The target is a DUF3127 domain-containing protein from Allomuricauda: MDIDIIGVVHHKGEIETFGQNGFQKATVTMMTVEQNPQYYPVELWQHNTDLLDDLEEGKNYKIRCGLRGRIGETQNGSRAFLSLVGWKVTPL

The starting design was a 90-residue helical minibinder: MSEAEREAIRELEALVPEASREFLEELLKAMEEADKMLEEGKKFNEVLKEVKKKYGDEITFAMFMLVLDVVMDGKTIKIVIERLKELLNQ

Co-folded model of the target and the binder:
Amino acid sequence: MDIDIIGVVHHKGEIETFGQNGFQKATVTMMTVEQNPQYYPVELWQHNTDLLDDLEEGKNYKIRCGLRGRIGETQNGSRAFLSLVGWKVTPL
Amino acid sequence: MSEAEREAIRELEALVPEASREFLEELLKAMEEADKMLEEGKKFNEVLKEVKKKYGDEITFAMFMLVLDVVMDGKTIKIVIERLKELLNQ
């Protein structure tokens, strides 16, 4: 399932590496342009970390994201976790 | 089947009613090429870049989301390929 996140790049995170397989991820915080702004962490995974080069803080973009939901076990039982996985950037 | 493989199959089966036959046929070709590169020992990130170059963003992201956990779990993607072939032959 895909959704478009539309707004201003509030912050470009650094590329981080996780796990024994070297999974690469960067998080871009998108801020919506509205009276009460919302802040969405858009994750760029693996080859899509290259999209950081297309993004400038303070500028407007549409980022198409896949919704990735997983069940995780916590000390309080089973919980759902959601990631917004960006894969296409369109300047606005 | 591992949990990663079961989830990939479930996600594939959810994709089929939303996608054109042409999209699914390209996805199959992309996955077969990705499988060959993985068998040759290429790293997953390199495989994804090659698939993106040939098949574009939409095919590559669809494949990526289907097979990421399978590949990270150290499994081949052949079970996903075989299921897609079955669905295309219906």

The site lay mostly on the target's strands, with aromatic F23, W45 and W87 and basic R68 and R70, plus N21 and Q46 in loops and H47 in a helix. The binder faced it mainly with helices 3 and 4. All structures and binding outcomes here were computed, not measured.

## Round 1: positions 45 and 72

N to K at position 45, with M to V at position 72, appeared to compromise predicted binding severely. In helix 3, N45 had hydrogen-bonded to the backbone of target H47; in helix 4, M72 had rested against target N21. The variant could not be placed reliably, leaving either mutation a possible cause.

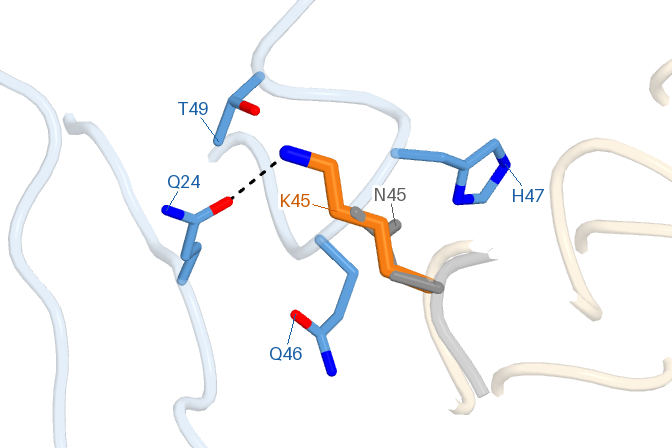
N to K at position 45 near target Q24, Q46, H47 and T49, with the old side chain gray, the new one orange and target residues blue. Only one of the repeated predictions is pictured each time, with dashes for its possible hydrogen bonds; the text counts only contacts that most of the models share.

## Round 2: positions 7 and 50

The variant with E to Q at position 7 and E to A at position 50 was predicted to outperform the start, and became the running best. Neutralizing position 7 in helix 1 reduced a salt bridge with target R70 to a glancing contact, and binder M65 left target R68. Position 50 had no lasting target contact either way. These contacts don't explain the gain.

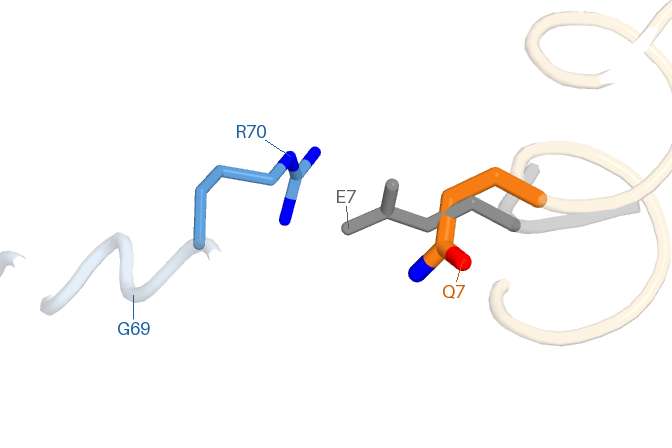
E to Q at position 7, with target G69 and R70.

## Round 3: positions 18 and 63

Changing E to M at position 18 and M to V at position 63 hurt predicted binding badly. Neither original residue had steadily touched the target, yet no trustworthy complex emerged. The mutations may have disturbed the binder's own helices 1 and 4.

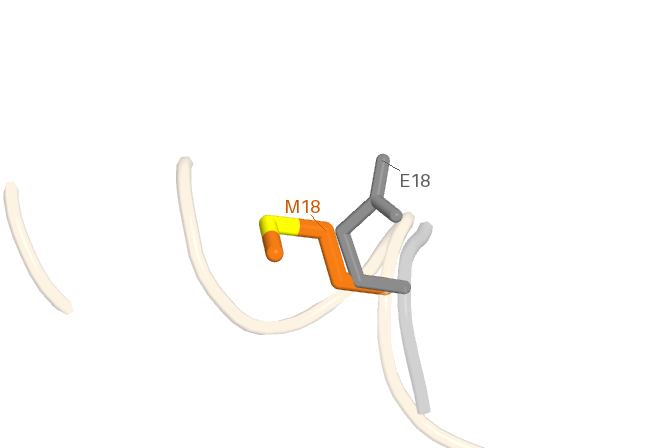
E to M at position 18, with no target residue close enough to draw.

## Round 4: position 64

With F to L at position 64, the modelled hold on the target became much tighter, making this the running best. The helix 4 ring had lain against target W45, Q46 and H47, which leucine only brushed. Meanwhile target R68 gained a salt bridge with binder E11 and a backbone hydrogen bond involving binder M65. The smaller side chain probably let the binder settle more favorably.

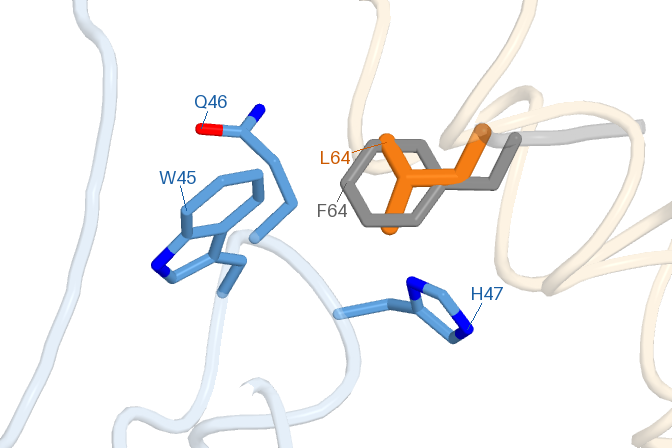
F to L at position 64, with target W45, Q46 and H47.

## Round 5: positions 11 and 45

E to A at position 11, with N to S at position 45, appeared to weaken computed binding sharply. Alanine gave up the salt bridge to target R68, and binder M65 lost its hydrogen bond there. N45 had been hydrogen-bonding to target Q24, Q46 and the H47 backbone, which the shorter serine scarcely reached. Either loss could have mattered.

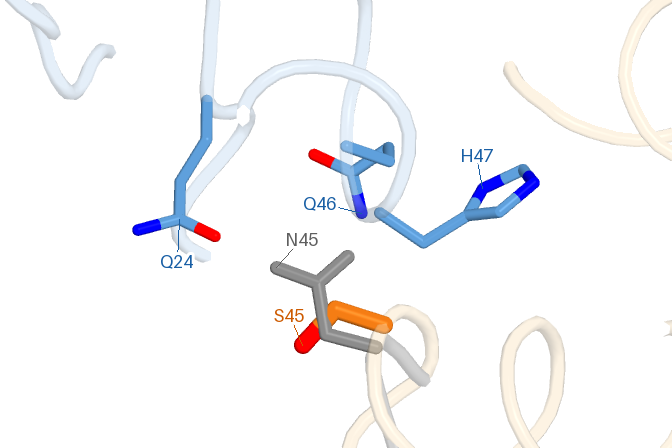
N to S at position 45, with target Q24, Q46 and H47.

## Round 6: positions 57 and 61

The variant with D to E at position 57 and F to M at position 61 was predicted to perform far worse than the running best. In helix 4, position 57 stayed against target W87. F61 had covered target G66, V85 and W87, but methionine missed G66. A flexible chain may fill that patch less well than a flat ring, though neither mutation was tested alone.

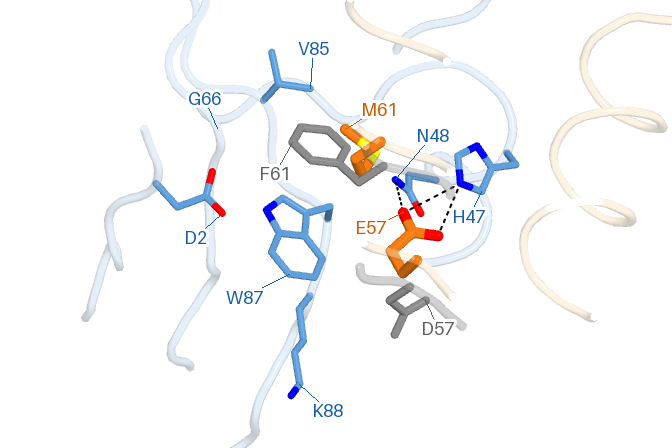
F to M at position 61 and D to E at position 57, with target residues including G66, V85 and W87.

## Round 7: positions 45 and 48

Changing N to S at position 45 and L to V at position 48 greatly hurt predicted binding. Both helix 3 residues had engaged target Q46 and H47, and with both shortened, the model found no dependable placement. Lost reach is a plausible cause, as is valine's weaker preference for helices.

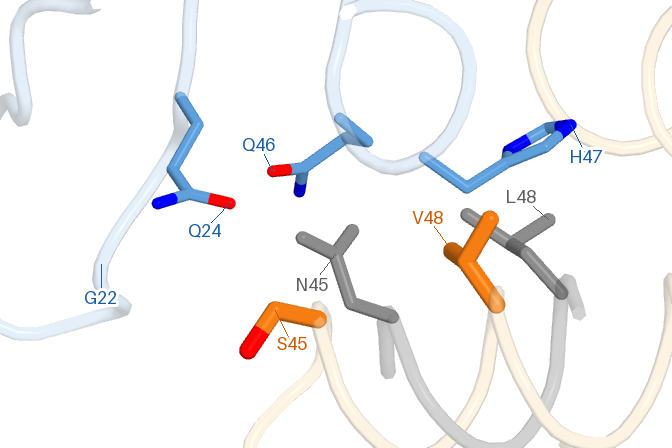
N to S at position 45 and L to V at position 48, with target G22, Q24, Q46 and H47.

## Round 8: position 72

After M to Q at position 72, the expected hold was looser. Glutamine kept the backbone hydrogen bond with target N21 and the contact with target F23, but no longer nestled against N21. Binder E11 also lost its salt bridge to target R68. Nonpolar methionine seemed to fit this edge better than an amide of similar length.

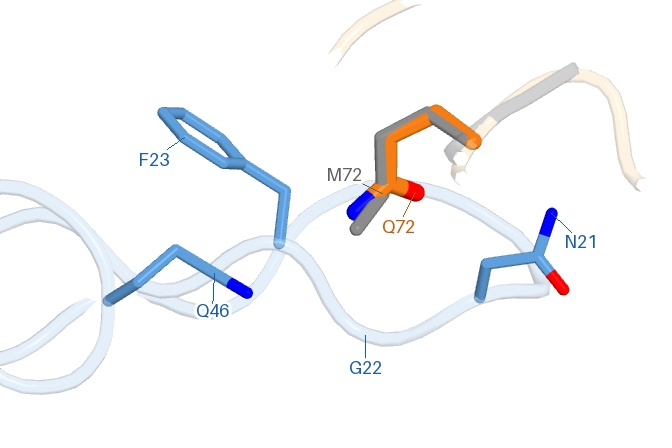
M to Q at position 72, with target N21, G22, F23 and Q46.

## Round 9: positions 68 and 73

L to I at position 68, with D to A at position 73, appeared to boost predicted binding, and both were carried forward. In helix 4, isoleucine kept leucine's contacts with target F23, W45 and Q46, while position 73 still only grazed target N21. Binder F44 now reached target Q46, and binder M72 reached target G22. The fit may have become snugger, but neither mutation can be credited individually.

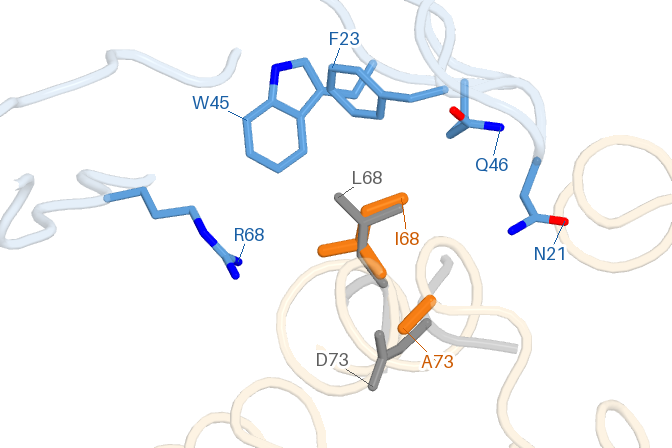
L to I at position 68 and D to A at position 73, with target N21, F23, W45, Q46 and R68.

## Round 10: positions 31 and 88

The variant with M to L at position 31 and L to I at position 88 performed on par with the running best in the predictions, and was not kept. These conservative swaps in helices 2 and 5 had no persistent target contact before or after.

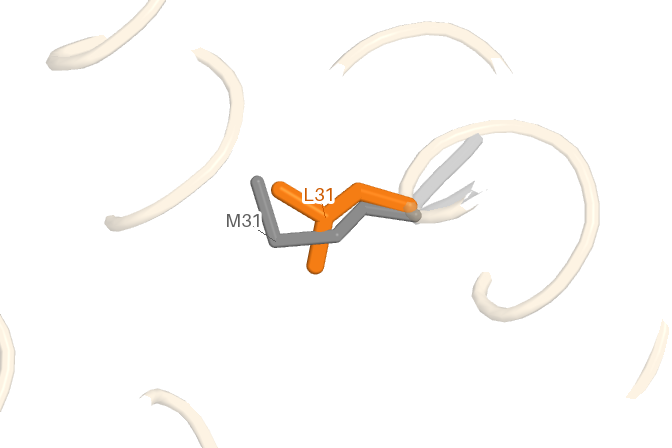
M to L at position 31, with no target residue near enough to draw.

## Round 11: positions 75 and 76

Changing K to L at position 75 and T to S at position 76 was about neutral for predicted binding, so the running best stood. Both loop positions stayed off the interface, which probably explains why losing a charge mattered little.

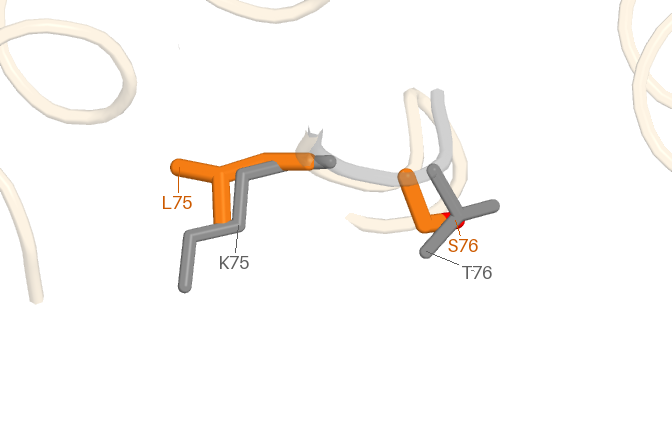
K to L at position 75 and T to S at position 76, with no target residue in drawing range.

## Round 12: positions 48 and 61

With L to S at position 48 and F to V at position 61, the modelled hold was far looser. Serine kept target Q46 but lost H47, and valine kept target W87 but lost G66 and V85. Binder F44 traded target Q46 for N21 and F23, and binder K49 lost a salt bridge to target D50. Shrinking both hydrophobic side chains probably unseated helix 3.

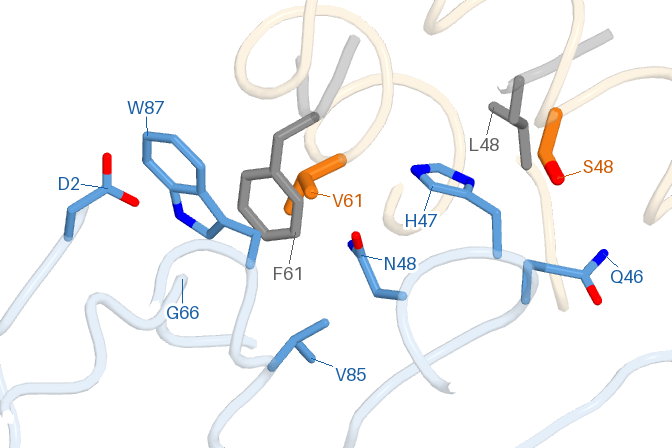
F to V at position 61 and L to S at position 48, with target residues including Q46, H47, G66, V85 and W87.

## Round 13: positions 61 and 71

F to R at position 61, with V to A at position 71, appeared to compromise predicted binding heavily. Arginine hardly met target W87, and the binder shifted. Position 71 went from skimming target N21 to contacting F23, while binder L48 and K49 left target H47. A charged group likely suited the ring's nonpolar patch poorly, though the alanine may have contributed.

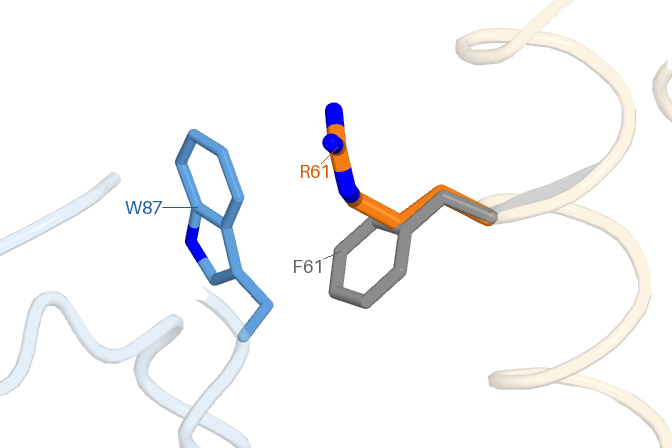
F to R at position 61 near target W87, with the old binder overlaid on the new pose.

## Round 14: position 88

The variant with only L to I at position 88 was predicted to perform about as well as the running best, and was not adopted. As in round 10, the residue stayed clear of the target. Binder M65 picked up target V85 without evident benefit.

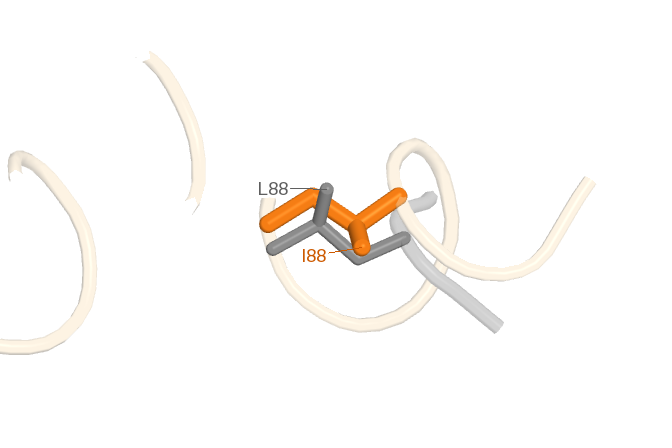
L to I at position 88, with no target residue close enough to show.

## Round 15: positions 68 and 70

Changing I to T at position 68 and V to P at position 70 hurt computed binding substantially. The smaller, polar threonine only skimmed target F23, W45 and R68. Proline newly touched target N21, but binder F44 and N45 lost contacts with target Q46. Weaker hydrophobic packing and a proline distorting helix 4 are both plausible causes.

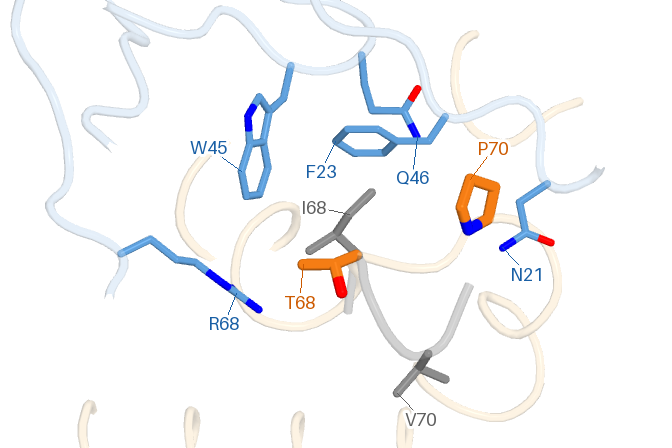
I to T at position 68 and V to P at position 70, with target N21, F23, W45, Q46 and R68.

## Round 16: position 61

After F to S at position 61, the predicted hold was looser. Serine retained only target W87. Binder M65 took up target G66 and V85, giving up target W45 and its backbone hydrogen bond with target R68. That partial cover may explain why the drop was smaller than in the paired mutations at position 61, although their second mutations could too.

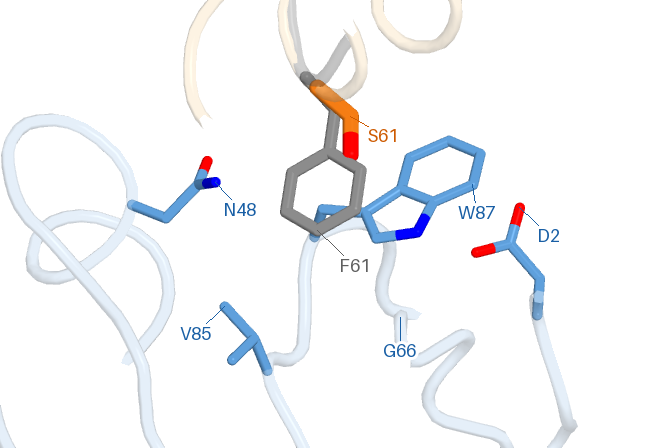
F to S at position 61, with target D2, N48, G66, V85 and W87.

## What the target wants

The best design came from round 9 and was predicted to bind far better than the start. It carried E to Q at position 7, E to A at 50, F to L at 64, L to I at 68 and D to A at 73: MSEAERQAIRELEALVPEASREFLEELLKAMEEADKMLEEGKKFNEVLKAVKKKYGDEITFAMLMLVIDVVMAGKTIKIVIERLKELLNQ

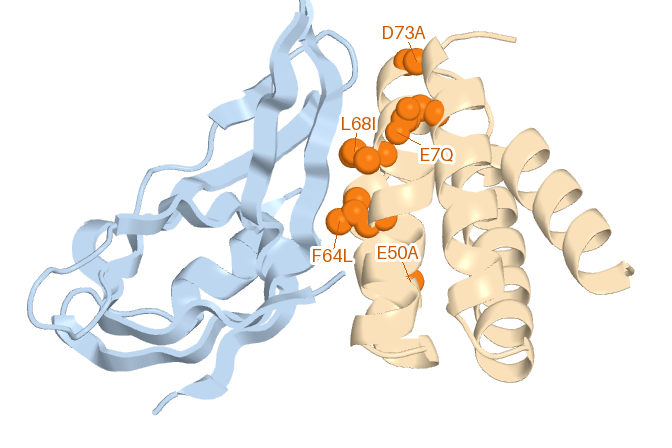
The final complex, with the target pale blue, the binder pale orange and side chains that differ from the start as orange spheres.

The predictions favor a hydrophobic face on helix 4: phenylalanine at 61 over target G66, V85 and W87, leucine rather than phenylalanine at 64, an aliphatic residue such as isoleucine at 68 against target F23 and W45, and methionine at 72 beside target N21. Single mutations support the choices at 61, 64 and 72.

On helix 3, they favor asparagine at 45 for hydrogen bonds and leucine at 48 against target Q46 and H47, though that evidence came from paired mutations. Charge pairs completed the modelled interface: binder E11 with target R68, binder D69 with target R68 and R70, and binder K49 with target D50. The acid at position 7 was dispensable.

The predictions argue against replacing the ring at 61, shortening 45 or 48, putting polar residues at 68 or 72, and introducing proline into helix 4. The swaps tried at 31, 75, 76 and 88 changed little, but those at 18 and 63 showed that lacking target contact does not make a position safe to mutate.